# Fitting a minibinder to CD94

This site on CD94, a natural killer cell receptor subunit, poses a mixed chemical problem: exposed aromatic and aliphatic side chains lie beside charges of both signs. A binder has to cover the oily surface while giving nearby polar groups partners or access to water.

Target, CD94 from a laurasiatherian mammal: MAVFSKQRIQPTSSPGTTEPQEGSACCSCQEKWIGYRCSCYFISNEMKTWAESRDFCASQNSSLLQLQNKDELSFTNNIKFFYWIGLSYNEEHGAWLWEDGSALSPDLFSFSQTVNTRNCIIYSTSTRTSVLREACEKENRYICKKQLI

Starting binder, 66 residues: MSPEERDRRVAAFMPYARREAAEDGETVEEVSDDRVLHYLIRPLPGLSEDEIDPILRRALEVLAAQ

Predicted complex (target, then binder):
Amino acid sequence: MAVFSKQRIQPTSSPGTTEPQEGSACCSCQEKWIGYRCSCYFISNEMKTWAESRDFCASQNSSLLQLQNKDELSFTNNIKFFYWIGLSYNEEHGAWLWEDGSALSPDLFSFSQTVNTRNCIIYSTSTRTSVLREACEKENRYICKKQLI
Amino acid sequence: MSPEERDRRVAAFMPYARREAAEDGETVEEVSDDRVLHYLIRPLPGLSEDEIDPILRRALEVLAAQ
Repeated sequence: MAVFSKQRIQPTSSPGTTEPQEGSACCSCQEKWIGYRCSCYFISNEMKTWAESRDFCASQNSSLLQLQNKDELSFTNNIKFFYWIGLSYNEEHGAWLWEDGSALSPDLFSFSQTVNTRNCIIYSTSTRTSVLREACEKENRYICKKQLI
Repeated sequence: MSPEERDRRVAAFMPYARREAAEDGETVEEVSDDRVLHYLIRPLPGLSEDEIDPILRRALEVLAAQ
């Protein structure tokens, strides 16, 4: 009976995991990802366009960050720049939409910008939580988020 | 970092920020503080995490003084 091989000693203390539920590694994150409350975050050091960033996150079974609230990333000090997030302007709907199609809540951010050449969003908390409209074709760092079940 | 080193770095980085703004049809004096920060830090490889806040604060002081 190979007990250790099936449990794999799925580390009861997985890196980046805050609270394993059952002594298994149910909330561990892959290398270079930061874990918090059963979500994993990739904060890039490399730059890509918004679309390239979206495709990279998708290739990792994740998506560009969709913020649930302004304080979501306050747990980390790794946010040092402005990063692509999963918010872009959809011309057909005349609205800012997250990648899942949900609309930007006015309580989360409001934009006074009327220029329509900047249709993607970069985000930072390095000095304070801020967002800026940016041209989607520019290269920027990005944040992916993956929710663990 | 020392105030002198911070001031030298702001002076060195501001031309890049002005160039980025000009490519967007803007001037650094007319955009929001967050936009100024973005222009200053986005193109700079190797900028350390502890250098960002002092650089931003000094750059905003310089812009406010004209």

All structures and outcomes here are computed predictions, not measurements.

At the start, binder helix 2 lies against target F81, F82, I122 and L132, while binder D24 and E26 pair with target R118. Each trial mutates the baseline, the best design so far, and is compared with it.

## 1. Y39M/G46E

Q: Binder Y39, in helix 2, hydrogen-bonds to target R118, while loop residue G46 has no steady partner. What is the expected outcome of Y39M/G46E?

A: Probably improved binding, so both mutations enter the baseline. M39 loses the contact, but E46 packs against and hydrogen-bonds to target N45. Binder E23 also replaces D24 at target R118. The new loop contact may help, though neither mutation is tested alone.

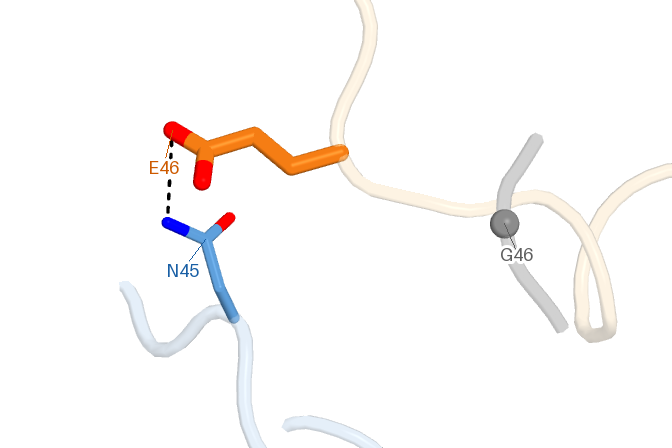
G46E by target N45, with the old binder laid onto the new pose (old side chain gray, new orange, target blue). Only one of the repeated predictions is pictured each time, with dashes for its possible hydrogen bonds; the description keeps to bonds found in a majority of the models.

## 2. R42W/E49M

Q: Binder R42, in helix 2, rests on target M47 and hydrogen-bonds to N140 and the E139 backbone. Binder E49, in helix 3, grazes target N77 and K80. Does R42W/E49M weaken the interaction?

A: Yes, predicted binding is far weaker. W42 keeps target M47 and E139 but loses hydrogen bonds to N140 and R141, while M49 meets target K80. A rigid indole probably cannot reproduce arginine's spread of hydrogen bonds.

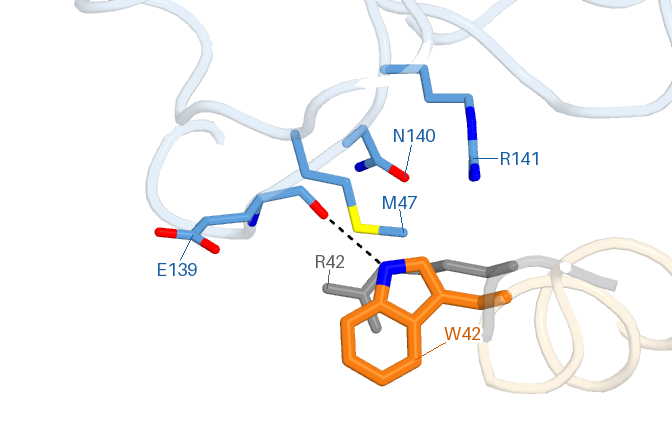
R42W with target M47, E139, N140 and R141.

## 3. P45M/L56E

Q: Binder loop residue P45 brushes target F81, and L56, in helix 3, brushes target K80 and S126. Does binding go down after P45M/L56E?

A: Yes, it is predicted to fall sharply. No reliable pose emerges, and such light contacts do not explain why. Losing proline may loosen the loop, or a charge replacing leucine may disturb the binder's own packing.

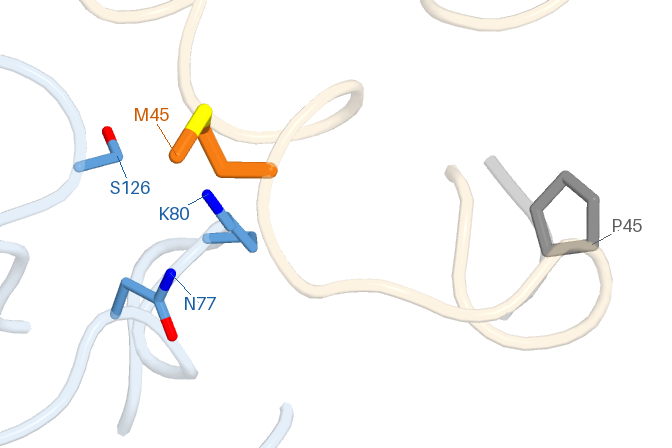
P45M, laid onto the earlier pose, with target N77, K80 and S126.

## 4. A21R/I41R

Q: The backbone of binder A21, in helix 1, hydrogen-bonds to target R118, while I41, in helix 2, covers target F81 and F82. What should we expect from A21R/I41R?

A: Probably diminished binding. The pose shifts, R21 finds no steady partner, and binder R41 and L37 both lack contact with target F82. Arginine may be too polar for this aromatic patch, although either mutation could be responsible.

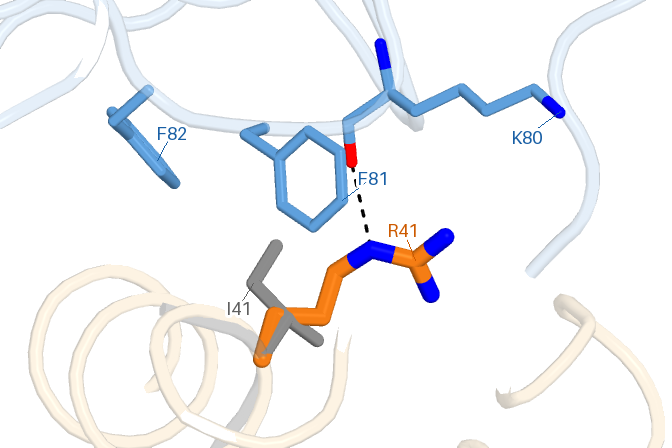
I41R with target K80, F81 and F82.

## 5. I41L/P43F

Q: In binder helix 2, I41 sits on target F81 and F82, and P43 has no lasting target contact. Does I41L/P43F weaken the interaction?

A: No, the modelled interaction tightens, and both mutations join the baseline. L41 covers the same rings, while F43 stays off the target. The pose shifts, and binder D24 regains salt bridges to target R118 and K138. Leucine may fit better, or removing proline may let the helix settle differently.

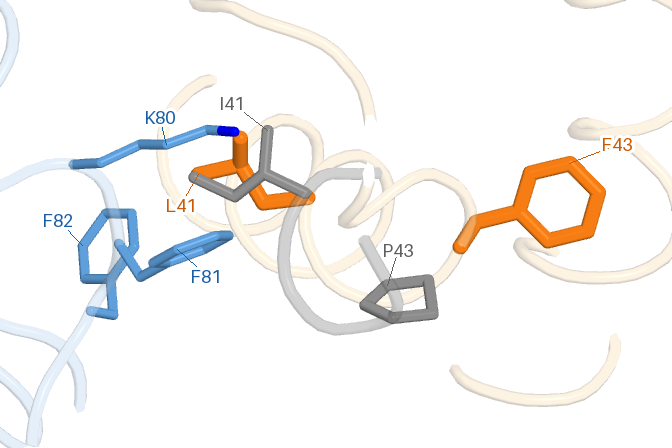
I41L/P43F with target K80, F81 and F82.

## 6. D34P/H38F

Q: In binder helix 2, D34 hydrogen-bonds to target S130 and touches L132, while H38 nestles among target F82, I122 and L132. Does binding drop after D34P/H38F?

A: Yes, the predicted drop is large, with no dependable pose to inspect. Proline cannot make aspartate's side-chain hydrogen bond, and phenylalanine lacks histidine's polar nitrogens. Either loss could matter.

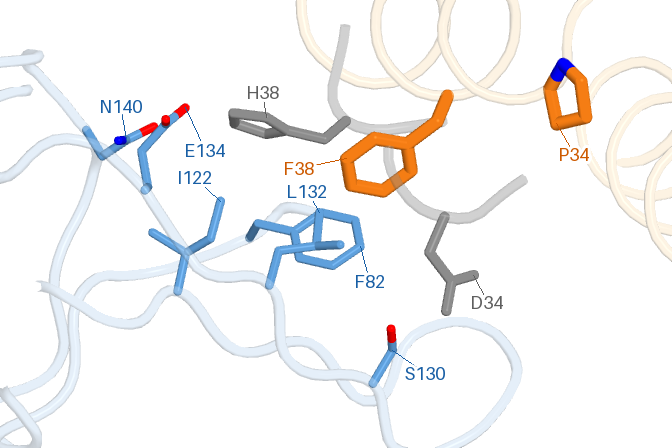
D34P/H38F, laid onto the earlier pose, with target F82, I122, S130 and L132.

## 7. L41E/S48D

Q: Binder L41 lies against target F81 and F82, and loop residue S48 skims target K80. What is the expected outcome of L41E/S48D?

A: Probably weaker binding. E41 keeps target F81 but trades packing on F82 for a hydrogen bond to its backbone, and D48 still only skims target K80. Binder H38 loses target L132, and R42 loses target N140. A carboxylate is likely a poor cover for aromatic rings, since shedding its water is costly.

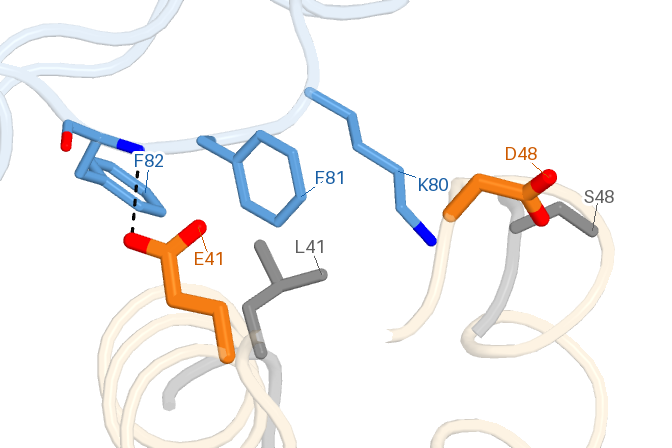
L41E/S48D with target K80, F81 and F82.

## 8. E26Y/E49D

Q: Binder loop residue E26 forms a salt bridge with target R118, while E49 lightly touches target I79, K80 and S126. Does E26Y/E49D weaken the interaction?

A: No, predicted binding is essentially unaffected, and the baseline stays. Y26 packs against target R118, and the shorter D49 grazes only target S126. An aromatic ring against arginine may make up for the lost charge pair.

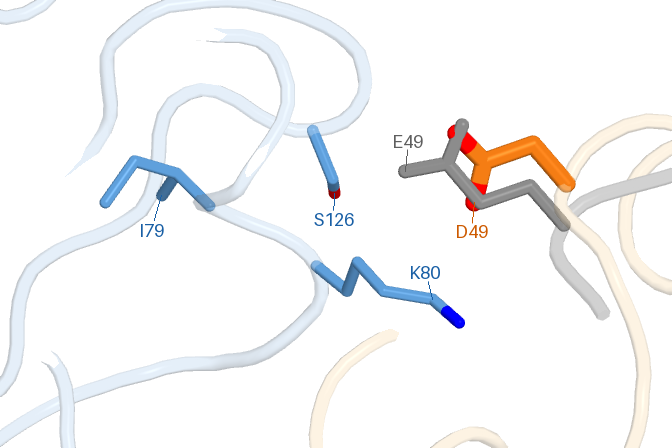
E49D with target I79, K80 and S126.

## 9. L41Y/E49P

Q: Binder L41 covers target F81 and F82, and E49 just reaches target I79, K80 and S126. Does binding go down after L41Y/E49P?

A: Yes, it is predicted to go down. Y41 keeps both rings and adds hydrogen bonds to target S126 and T127, while P49 makes only glancing contacts, so the contacts do not explain the loss. Proline may disturb helix 3, or the tyrosine hydroxyl may be costly to bury.

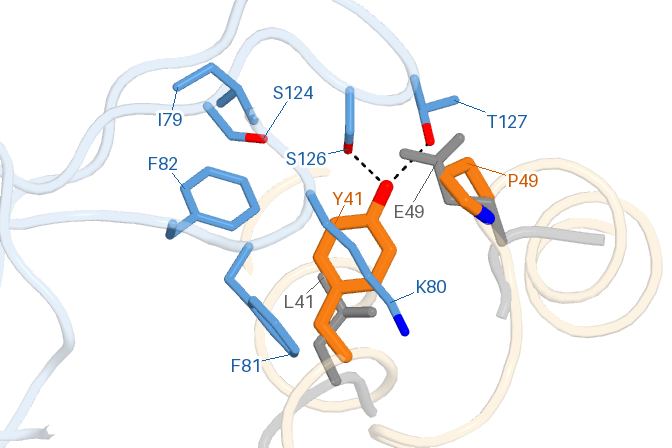
L41Y/E49P with target K80, F81, F82, S126 and T127.

## 10. M39Y/R57A

Q: Neither binder M39, in helix 2, nor R57, in helix 3, holds a steady target contact. What should we expect from M39Y/R57A?

A: Probably improved binding, and this becomes the baseline. Neither new residue engages the target, so any benefit may lie within the binder's own fold. Position 39 is tyrosine again, suggesting that methionine is not essential to the gain in trial 1.

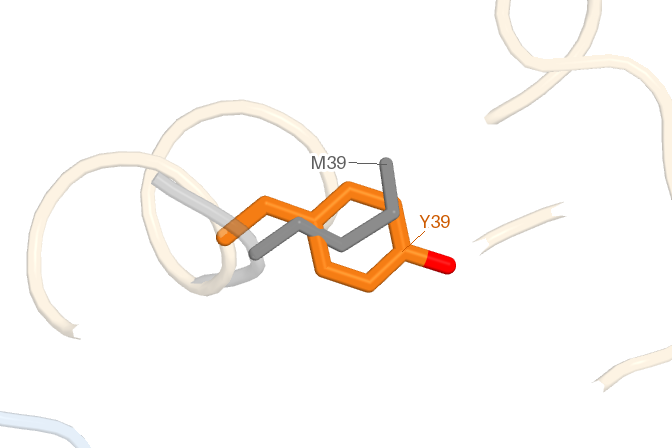
M39Y, with no target residue close enough to draw.

## 11. E26N/R42Y

Q: Binder E26 pairs with target R118, and binder R42 engages target M47, E139 and N140. Does E26N/R42Y weaken the interaction?

A: Yes, the computed interaction weakens. N26 lets go of the target, and Y42, like tryptophan earlier, keeps target M47 and E139 but misses N140. Both lost polar contacts plausibly contribute.

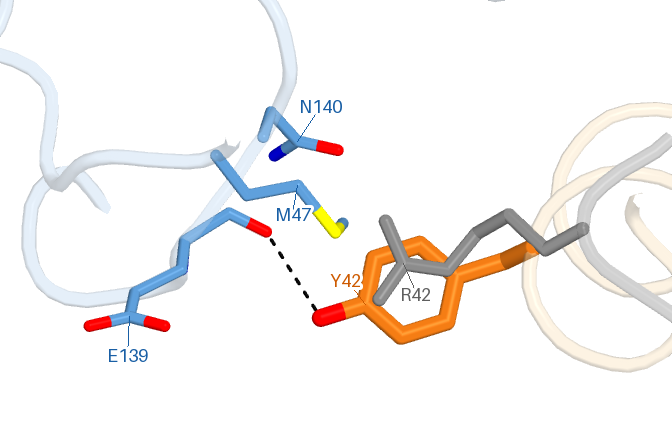
R42Y with target M47, E139 and N140.

## 12. R42G/P45L

Q: Binder R42 holds target M47, E139 and N140. Binder P45 now rests on target F81, with its backbone hydrogen-bonded to target K80. Does binding fall after R42G/P45L?

A: Yes, predicted binding falls steeply. Neither replacement keeps a steady contact, the pose shifts, and binder L37 and L41 leave target F82. Two anchors disappear together, and glycine may also destabilize the helix.

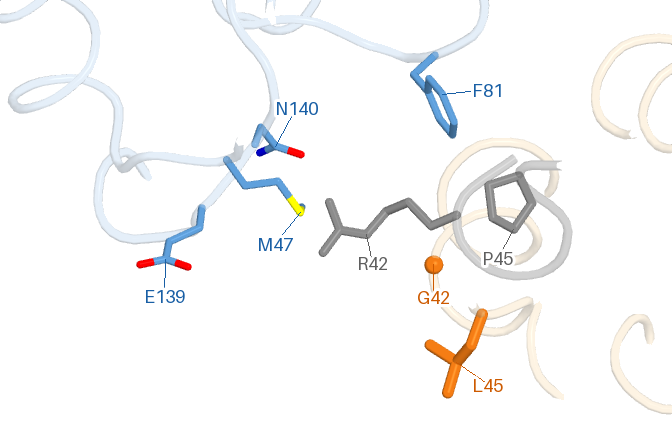
R42G/P45L with target M47, F81, E139 and N140.

## 13. D24K/L37I

Q: Binder D24, in helix 1, bridges to target R118 and K138, near the like-charged E134. Binder L37, in helix 2, leans on target F82. What is the expected outcome of D24K/L37I?

A: Probably diminished binding. K24 touches target R118 but forms neither salt bridge, and I37 hardly reaches target F82. Charge reversal beside two basic residues is a likely cost, and poorer packing by the β-branched isoleucine may add to it.

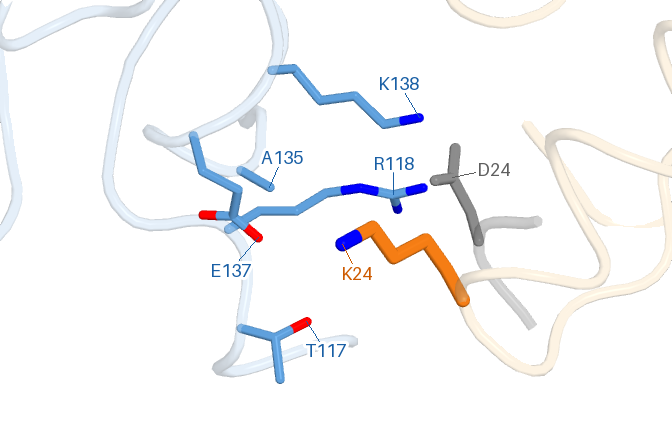
D24K with target T117, R118, A135, E137 and K138.

## 14. H38R/R42K

Q: Binder H38 contacts target F82, I122 and L132, and binder R42 contacts target M47, E139 and N140. Does H38R/R42K weaken the interaction?

A: No, it is predicted to stay about level, and the baseline is kept. K42 has no steady partner, but R38 preserves histidine's packing, pairs with target E134 and takes over the hydrogen bond to target N140. One position appears to compensate for the other.

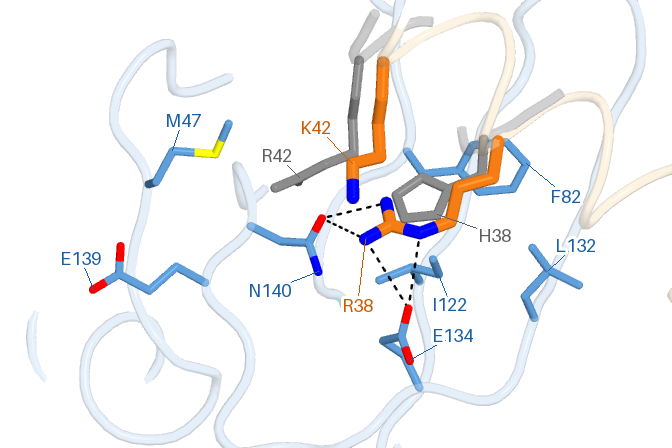
H38R/R42K with target M47, F82, I122, L132, E134, E139 and N140.

## 15. D24N/H38R

Q: Binder D24 pairs with target R118 and K138, while binder H38 sits among target F82, I122 and L132. Does binding go down after D24N/H38R?

A: Yes, it is expected to go down. R38 makes the same contacts as in trial 14, while N24 touches and hydrogen-bonds to target R118 without either salt bridge. The missing charge is a likely cause, though binder R42 also loses target M47 and E139, perhaps crowded by the second arginine.

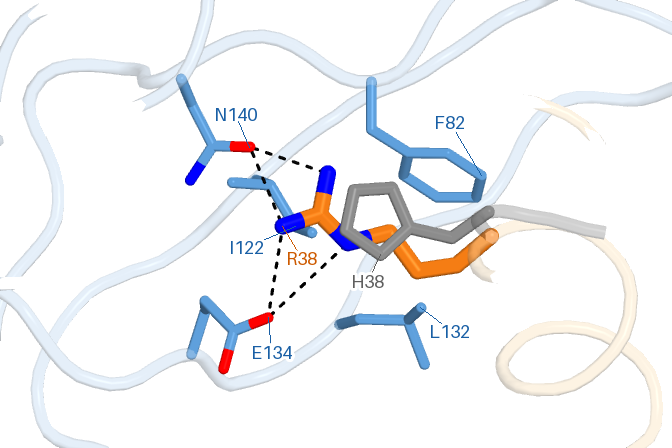
H38R with target F82, I122, L132, E134 and N140.

## 16. L41W/E46Q

Q: Binder L41 covers target F81 and F82, while E46 now only brushes target K80. What should we expect from L41W/E46Q?

A: Probably unchanged binding, so the baseline stands. W41 gives up target F82 but packs against K80 and F81 and hydrogen-bonds to the K80 backbone. Binder Q46 has no steady contact. The gains and losses seem to cancel.

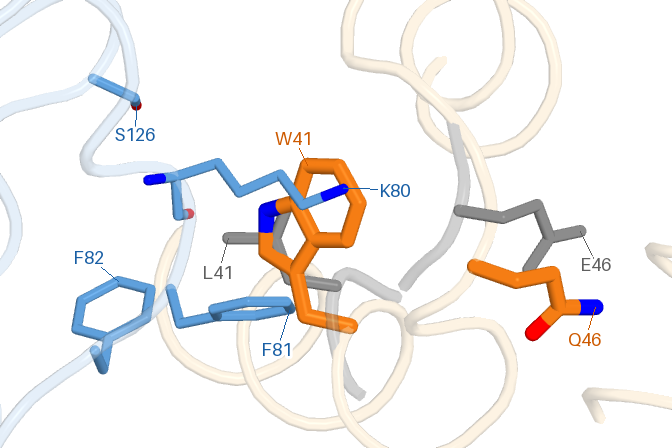
L41W/E46Q with target K80, F81, F82 and S126.

## What CD94 wants from a binder

The best design comes from trial 10 and carries I41L/P43F/G46E/R57A. It is predicted to bind far better than the start, with a confidently modelled interface.

Final sequence: MSPEERDRRVAAFMPYARREAAEDGETVEEVSDDRVLHYLLRFLPELSEDEIDPILARALEVLAAQ

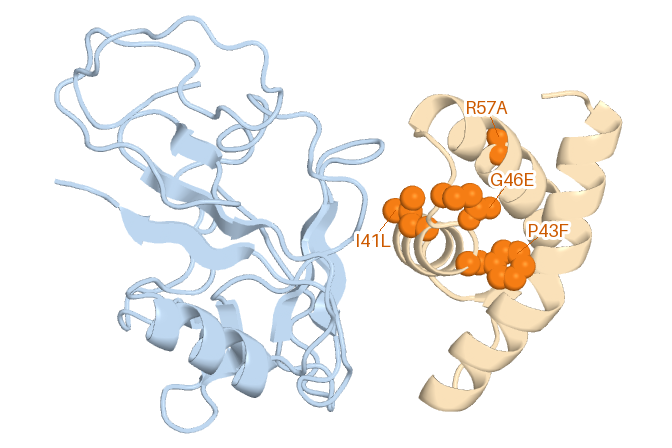
The final complex, with the target pale blue, the binder pale orange and side chains that differ from the start as orange spheres.

The predictions favor an interface carried by binder helix 2, with L37, H38 and L41 covering target F81, F82, I122 and L132. Position 41 suits a hydrophobic side chain: leucine is in the best design and tryptophan is tolerated, whereas variants with arginine, glutamate or tyrosine fare worse.

Around that patch, they favor specific polar partners. Binder D34 meets target R128 and S130, binder R35 pairs with target E134, and binder R42 hydrogen-bonds to target N140, a role that arginine at 38 can apparently assume. Facing target R118 and K138, an acid is preferred at binder position 24, with glutamate or possibly tyrosine at 26.

Because the mutations come in pairs, individual preferences remain inferences. The predictions argue against aromatic residues or glycine at binder position 42, removing the negative charge at 24, replacing loop residue P45, and combining D34P with H38F.